Q: The target is a sulfurtransferase TusA family protein from Gammaproteobacteria, and the binder is a nanobody. Both chains are numbered sequentially from their first residue.
Target sequence: MTAPTTVDARGLLCPMPVIRVQDKARGLSSGSRLELLATDAGVHVDVPAWCRVHGHVVKACYEQDGEISMLIELGGALPGNNP
Starting nanobody: EVQLLESGGGLVQAGDSLRLSCAASGRTLSDDAMGWFRQAPGKEREFVAAISWVIGRPYYADSVKGRFTISRDNAKNTVYLQMNSLKPEDTAIYYCAAPKNPIAKKVDRAEDYAYWGQGTQVTVSS

Predicted starting complex, target first:
């Protein structure tokens, strides 16, 4: 199992964490895993929404002291959509 | 169904080290975290450290940062807590725990954990 690629978006406000995740996802294949680090609570809404549109899944989400770690698994169920 | 078994506790002197182990059974490696909590007599259960299985990202209580190190061995379904520079204040029963659900959980909240071991005693004498 390949270790997830980390996207560090701590300190960034929406929509920047989702944009950073989307940019990183473009270089990765279906089944790849990403860890998003964020501090803007808006990722709890924005990232699952982005995942639903693109066929991705949030696999885990933990936080401590306002720092959020989301594990995202990239899908390929919607090949006509860009990541 | 998850079953958790702690080991490695004991009686040591201040400044000594101990390594605790928590073996998980009845689960496959997943995206869940595993945490260590401790409870001293007459006190509430307190967060110590946690680590996620897949990412391996460690989390620590401020009181143990720099002294304790959490790690995991995915092949053995085991989490370790290396405790260095032990102080009498570290005396407690140490419990490992696993959450109900890996999504939207605060890693340092005991109420977010559903599965608990029976605990291992750590006693640090001065």
């Amino acid at each position: 199992m390949t270790a997830p690629t980390t996207v560090d978006a701590r300190g960034l406000l929406c929509p920047m964490p989702v944009i950073r995740v989307q940019d990183k996802a473009r270089g990765l294949s279906s089944g790849s895993r990403l860890e998003l680090l964020a501090t803007d609570a808006g990722v709890h809404v924005d990232v699952p929404a982005w995942c639903r549109v693109h066929g991705h899944v949030v696999k885990a989400c933990y936080e401590q002291d306002g720092e959020i770690s989301m594990l995202i698994e990239l899908g390929g169920a919607l090949p006509g959509n860009n990541p | 169904e998850v079953q958790l078994l702690e080991s490695g506790g004991g009686l040591v002197q201040a400044g000594d080290s101990l390594r605790l182990s928590c073996a998980a059974s009845g689960r496959t490696l997943s995206d869940d975290a595993m945490g260590w909590f401790r409870q001293a007599p007459g006190k509430e259960r307190e967060f110590v450290a946690a680590i996620s299985w897949v990412i391996g990202r460690p989390y620590y209580a401020d009181s143990v940062k720099g002294r304790f190190t959490i790690s995991r061995d995915n092949a053995k379904n085991t989490v370790y807590l290396q405790m260095n520079s032990l102080k009498p204040e570290d005396t407690a029963i140490y419990y490992c725990a696993a959450p109900k659900n890996p999504i939207a959980k605060k890693v340092d909240r005991a109420e977010d954990y559903a599965y608990w071991g029976q605990g291992t005693q750590v006693t640090v004498s001065s």
Structures and effects alike are computed, not measured: each change is judged by how a structure prediction model rates the interface. The start is the first incumbent. Its Tyr59, in CDR2, packs against the target's Gln64. Can you tell me whether Y59G improves or worsens binding to the target?

A: It is predicted to worsen it, by a large margin, so Tyr59 stays. The model gives no trustworthy position for Gly59. The likely reason is lost surface: glycine has no side chain to replace the broad aromatic ring beside the target's Gln64.

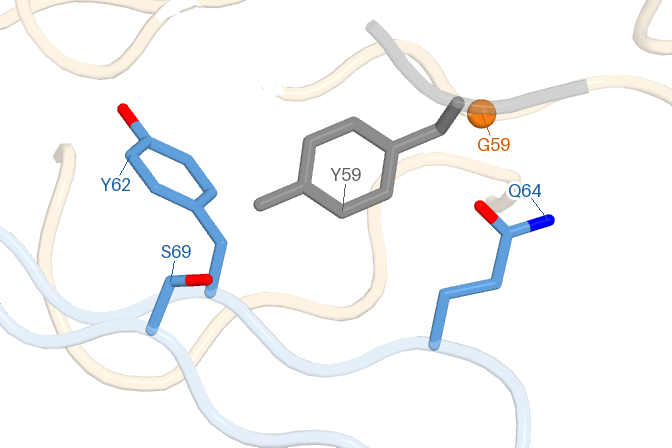
Y59G, with the old side chain in gray, the new residue in orange and the target's Tyr62, Gln64 and Ser69 in blue. Each close-up shows one of several predicted models, with close polar atoms joined by dashes; the text follows the consensus of the predictions, so the two can differ.

Q: Next, CDR1. The binder's Ala33 packs on the target's Tyr62 and also hydrogen-bonds to it through its backbone. Any binding benefit from A33L?

A: Yes, a predicted benefit, and a plain one. Leu33 joins the incumbent. It keeps both the packing and the backbone hydrogen bond, while the binder's Asp31 nearby gains a backbone hydrogen bond to the same tyrosine. Leucine probably helps by offering the aromatic ring more greasy surface than alanine's single methyl group.

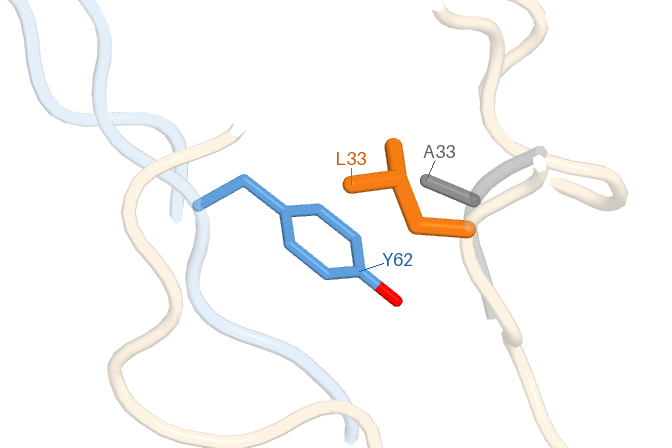
A33L beside the target's Tyr62.

Q: Stay at that position. Leu33 now packs on the target's Tyr62 and holds it with a backbone hydrogen bond. Pick the right word for the L33S variant's predicted binding: stronger or weaker?

A: Weaker, and by a lot; Leu33 stays. Ser33 still touches Tyr62, but its backbone hydrogen bond is gone. Two CDR3 contacts also go: Pro102 with the target's Tyr62, and Ile103 with its Ala60. Asp31 picks up a salt bridge with the target's Lys59, which evidently doesn't compensate. Serine is small and polar, so it likely makes a poorer partner for an aromatic ring than leucine does.

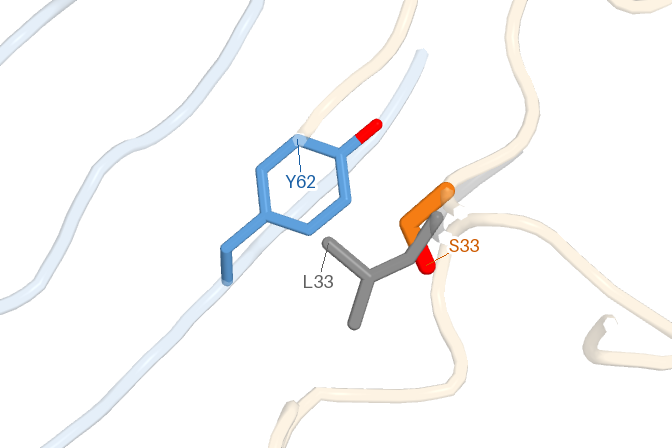
L33S beside the target's Tyr62.

Q: In CDR2, the binder's Ile55 packs against the target's Glu35 and Leu71. Identify the predicted impact of I55L on the binding strength of this binder.

A: Predicted binding strength decreases, and the drop is large. Ile55 is kept. Leu55 holds on to Glu35 and Leu71 and even adds the target's Pro4, so the contacts don't explain the result. The two side chains are equally greasy and differ only in where they branch, which suggests that shape matters here.

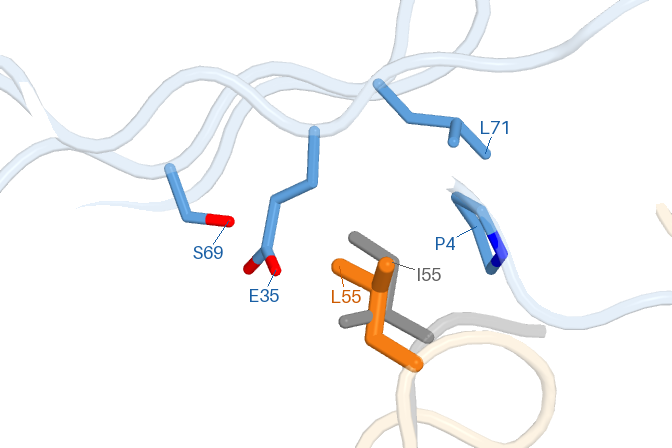
I55L with the target's Pro4, Glu35, Ser69 and Leu71.

Q: Back to CDR1, where Leu33 packs on the target's Tyr62 and hydrogen-bonds to it through its backbone. Can you tell me whether L33W improves or worsens the predicted binding?

A: It worsens it, again by a large margin, and Leu33 remains. Trp33 still packs on Tyr62, but the backbone hydrogen bond disappears, as does the contact between the binder's Pro102 and that tyrosine. Val54 gains a touch on the target's Pro4. Tryptophan is much bulkier than leucine, so it may crowd its neighbors here.

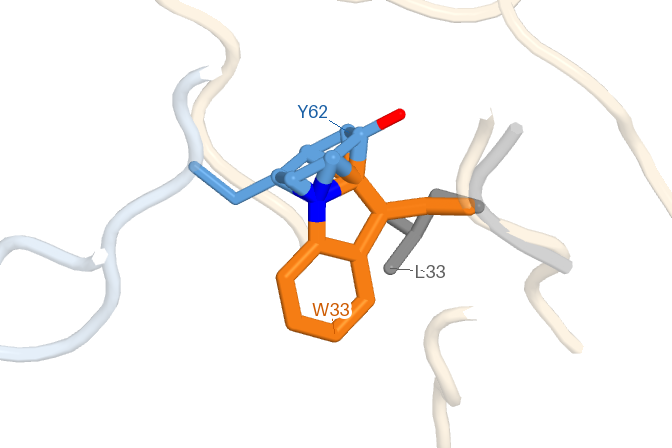
L33W beside the target's Tyr62.

Q: The binder's Asp31, also in CDR1, forms a salt bridge with the target's Arg33, packs on its Leu71 and makes a backbone hydrogen bond to its Tyr62. Any predicted binding benefit from D31E?

A: No benefit, no harm: the variant is predicted to be about equal to the incumbent, which keeps Asp31. Glu31 has the same charge on a longer side chain, yet it loses all three contacts and only grazes the target's Ala60 and Tyr62. Since so little changes in the prediction, Asp31's contacts probably aren't carrying much of the interface.

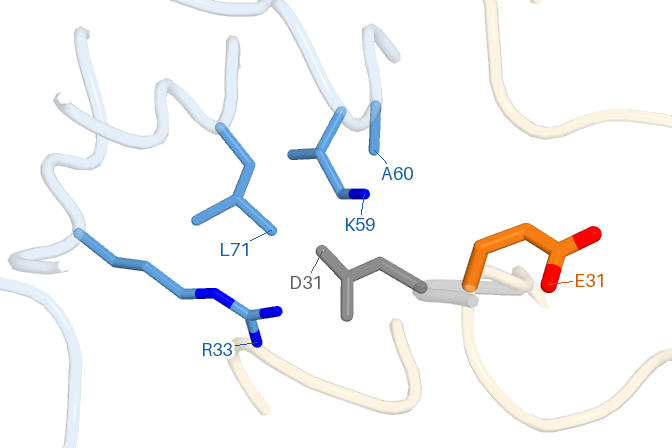
D31E with the target's Arg33, Lys59, Ala60 and Leu71.

Q: Ile55 in CDR2 again, packed on the target's Glu35 and Leu71. This time the replacement is long and positively charged. Pick the right word for the predicted binding of the I55R variant: stronger or weaker?

A: Weaker, by a large margin, so Ile55 holds its place. On paper Arg55 gains plenty: a salt bridge with the target's Glu35, a hydrogen bond to its Ser69 and packing on Pro4, Glu35 and Leu71. The contact list therefore doesn't account for the loss. One possible cost is burying a charged side chain where a compact greasy one sat.

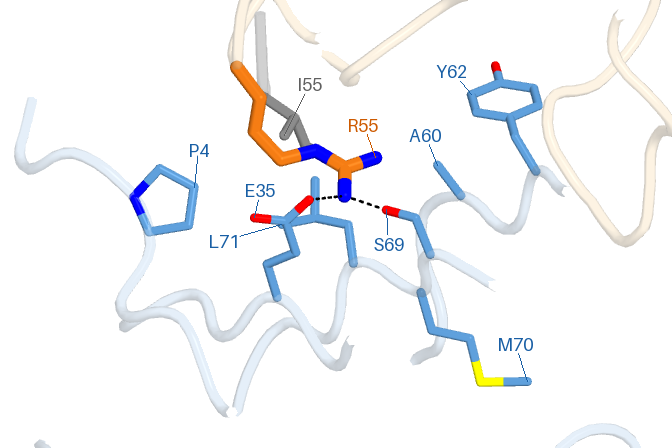
I55R with the target's Pro4, Glu35, Ala60, Tyr62, Ser69, Met70 and Leu71.

Q: Tyr59 in CDR2 still packs on the target's Gln64. Glutamine would put an amide opposite an amide. Identify the impact of Y59Q on predicted binding strength.

A: Predicted binding strength decreases sharply, and Tyr59 stays. The model can't place Gln59 with any confidence. Glutamine could in principle hydrogen-bond with Gln64, but it lacks an aromatic ring, and that missing flat surface is the likelier problem.

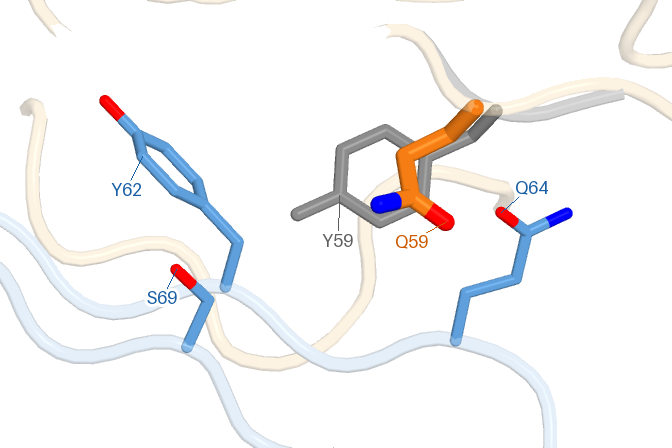
Y59Q with the target's Tyr62, Gln64 and Ser69.

Q: What about a greasy residue in the same place, against the same Gln64? Can you tell me whether Y59V improves or worsens the predicted binding?

A: It worsens it, also by a large margin, so the incumbent is unchanged. Val59 gets no reliable position either. Valine is hydrophobic but far smaller than tyrosine, so greasiness alone doesn't seem to replace the ring's reach.

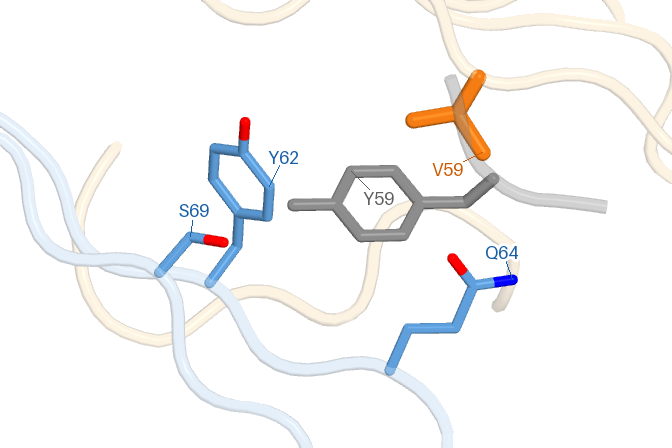
Y59V with the target's Tyr62, Gln64 and Ser69.

Q: Now CDR3. The binder's Ala104 pairs backbone to backbone with the target's Cys61. Any predicted binding benefit from A104N?

A: Yes, a plain predicted benefit, and Asn104 enters the incumbent. The backbone pairing with Cys61 survives, and a hydrogen bond to the target's His44 appears. Asparagine's polar amide can make such a bond where alanine's methyl group can't, which is a reasonable explanation for the gain.

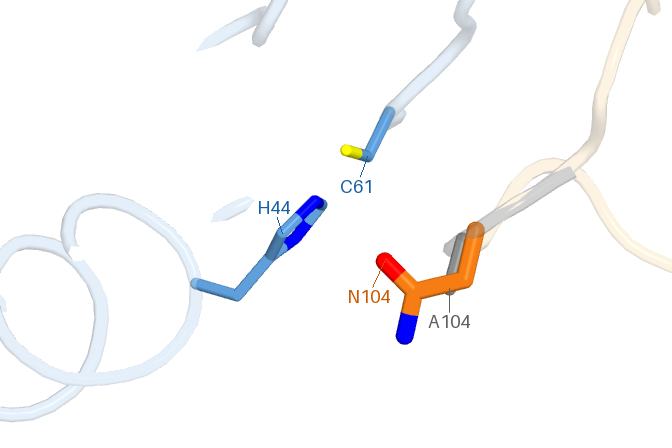
A104N with the target's His44 and Cys61.

Q: Here two swaps come together, D32E in CDR1 and S52T in CDR2. The binder's Asp32 only brushes the target's Tyr62, while Ser52 packs on it. Pick the right word for this variant's predicted binding: stronger or weaker?

A: Weaker, plainly though not drastically; Asp32 and Ser52 both stay. Glu32 and Thr52 reproduce the old contacts, but the binder's Pro102 lets go of Tyr62. Each swap adds bulk near that tyrosine, which may disturb the packing around it. Nothing here separates the two effects.

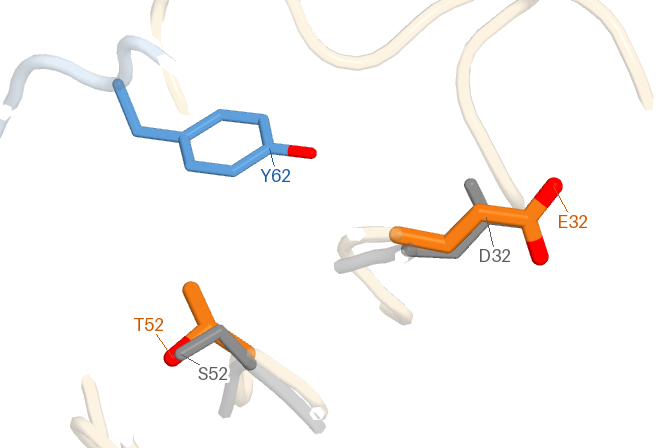
D32E and S52T beside the target's Tyr62.

Q: Another pair, I103L with K105I, both in CDR3. The binder's Ile103 packs on the target's Val58 and Ala60. Lys105 packs on Tyr62 and pairs through its backbone with Cys61 and Glu63. Identify the predicted impact on binding strength.

A: Predicted binding strength increases, plainly, and both swaps are carried forward. Leu103 and Ile105 keep the contacts of the residues they replace, and the binder's Val107 gains packing on the target's Glu63. There are losses too: Leu33's backbone hydrogen bond to Tyr62 and Asn104's bond to His44. Trading lysine's charge for a greasy side chain beside an aromatic ring may help, but the credit can't be divided between the two swaps.

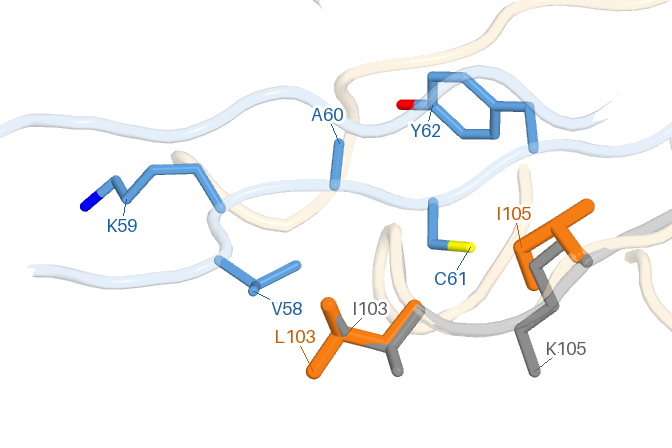
I103L and K105I with the target's Val58, Lys59, Ala60, Cys61 and Tyr62.

Q: The binder's Val107, further along CDR3, packs on the target's Tyr62, Glu63 and Gln64 and pairs with Glu63 through its backbone. Can you tell me whether V107E improves or worsens the predicted binding?

A: It worsens it by a large margin, and Val107 stays. The model has no dependable position for Glu107. A likely reason is charge: the swap puts a negative side chain where valine packed against the target's own negative Glu63.

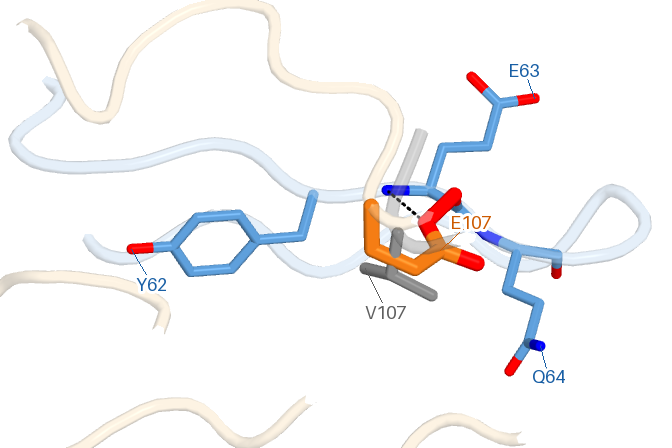
V107E with the target's Tyr62, Glu63 and Gln64.

Q: Two more together: V54L in CDR2 and I105Y in CDR3. The binder's Val54 packs on the target's Met1 and Leu71. Ile105 packs on Tyr62 and pairs through its backbone with Cys61 and Glu63. Any predicted binding benefit?

A: None. It's a large predicted liability, and the incumbent keeps Val54 and Ile105. Leu54 loses Met1 but holds Leu71. Tyr105 keeps its predecessor's contacts, yet the binder's Ser52 and Pro102 both come away from Tyr62. Both new side chains are larger, so crowding is plausible, but the blame can't be assigned to either one.

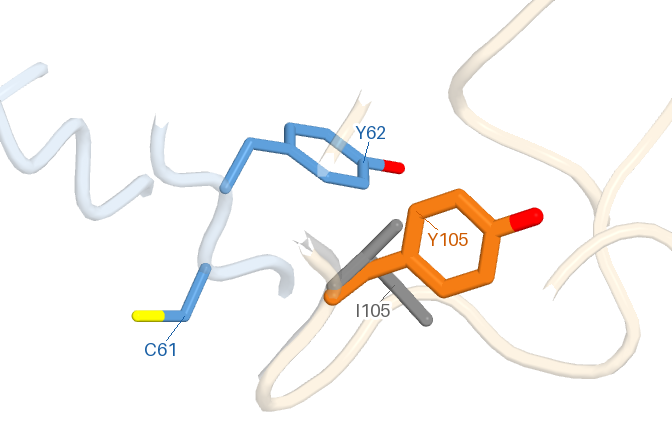
I105Y, from the variant that also carries V54L, with the target's Cys61 and Tyr62.

Q: S52T returns, this time with Y59R, both in CDR2. The binder's Ser52 packs on the target's Tyr62 and Tyr59 on its Gln64. Pick the right word for the predicted binding: stronger or weaker?

A: Weaker, by a large margin, so Ser52 and Tyr59 remain. Thr52 and Arg59 touch the same target residues as before, and the binder's Val54 adds a contact with Pro4, so the contacts leave the drop unexplained. Arginine is long but has no aromatic ring, which may count against it, though S52T could share the blame.

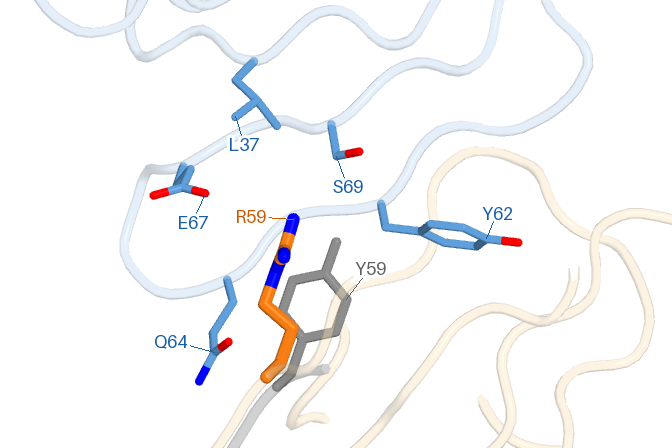
Y59R, from the variant that also carries S52T, with the target's Leu37, Tyr62, Gln64, Glu67 and Ser69.

Q: Take Ser52 by itself, then, still packed on the target's Tyr62. Identify the impact of S52G on predicted binding strength.

A: Predicted binding strength decreases, plainly, and Ser52 stays. Gly52 makes no steady contact with the target. Elsewhere, the binder's Asp62 ends up near the target's Asp65, two like charges close together. With no side chain, glycine probably just leaves Tyr62 less well covered.

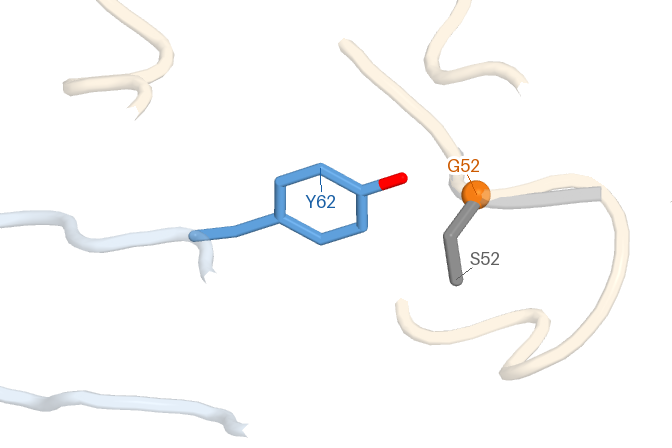
S52G beside the target's Tyr62.

Q: Val107 once more, packed on the target's Tyr62, Glu63 and Gln64 and paired with Glu63 through its backbone. Aspartate is shorter than glutamate. Can you tell me whether V107D improves or worsens the predicted binding?

A: It worsens it, by a large margin, and Val107 is retained. Asp107 keeps the backbone pairing and the contact with Gln64 but loses its packing on Tyr62 and Glu63. The binder's Ser52 and Pro102 also leave Tyr62. Some contacts appear, including a salt bridge between the binder's Asp31 and the target's Arg33, without rescuing the variant. Asp107 also sits near the target's Asp65, so repulsion between negative charges is the likely trouble.

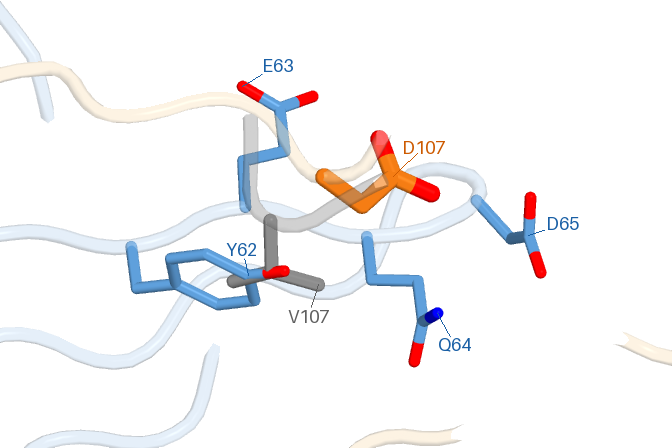
V107D with the target's Tyr62, Glu63, Gln64 and Asp65.

Q: The binder's Arg57, in CDR2, forms a salt bridge with the target's Glu35 and packs on its Leu37. Any predicted binding benefit from R57H?

A: None. It's a plain predicted liability, and Arg57 stays. His57 barely reaches Glu35, and the contact with Leu37 is gone; the binder's Lys106 gains packing on Glu63. Histidine is shorter than arginine and usually mostly uncharged at neutral pH, so it is a weak substitute in a salt bridge.

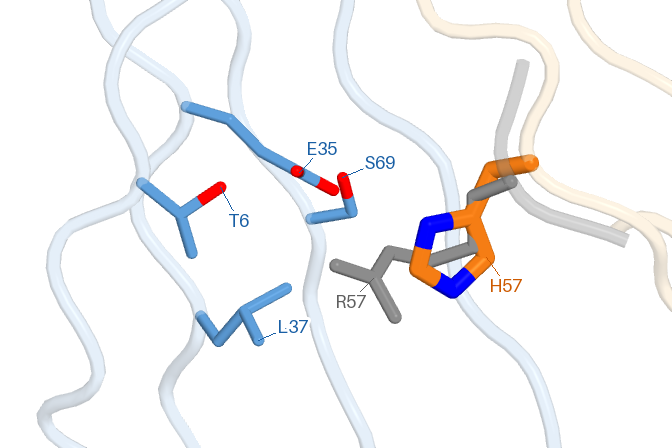
R57H with the target's Thr6, Glu35, Leu37 and Ser69.

Q: Which design stands as the overall best?

A: The incumbent carrying A33L, A104N, I103L and K105I, predicted to bind far better than the start.
Final nanobody: EVQLLESGGGLVQAGDSLRLSCAASGRTLSDDLMGWFRQAPGKEREFVAAISWVIGRPYYADSVKGRFTISRDNAKNTVYLQMNSLKPEDTAIYYCAAPKNPLNIKVDRAEDYAYWGQGTQVTVSS

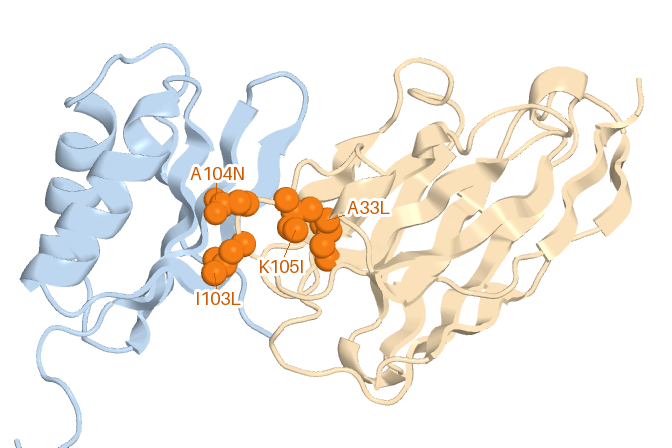
The whole final complex, with the target in pale blue, the binder in pale orange and the side chains that differ from the start as orange spheres.

Q: So what does this target want from a binder?

A: The predictions favor a snug, mostly greasy surface around the target's Tyr62. At position 33 they favor leucine: alanine and serine offer less, and tryptophan seems too big. Ser52 is best left alone, since glycine does worse and threonine appears only in losing pairs.

On the rest of CDR2, keep Tyr59 against the target's Gln64; glycine, glutamine and valine all fail there, as does arginine alongside S52T. Keep Ile55 too, because neither leucine nor arginine replaces it, even with extra contacts. Arg57 suits the negative Glu35, and histidine is a poor stand-in.

In CDR3, backbone pairing with the target's Cys61 and Glu63 runs through positions 102, 104, 105 and 107. Leucine at 103 and isoleucine at 105 are favored as a pair, and asparagine at 104 over alanine, though its bond to His44 doesn't persist in the final model. Val107 should stay greasy: avoid negative charge there, close to the target's Glu63 and Asp65. Asp31 looks more forgiving, at least toward glutamate.

The broader lesson is that added contacts don't guarantee a better prediction. Fit and charge at each position matter as well.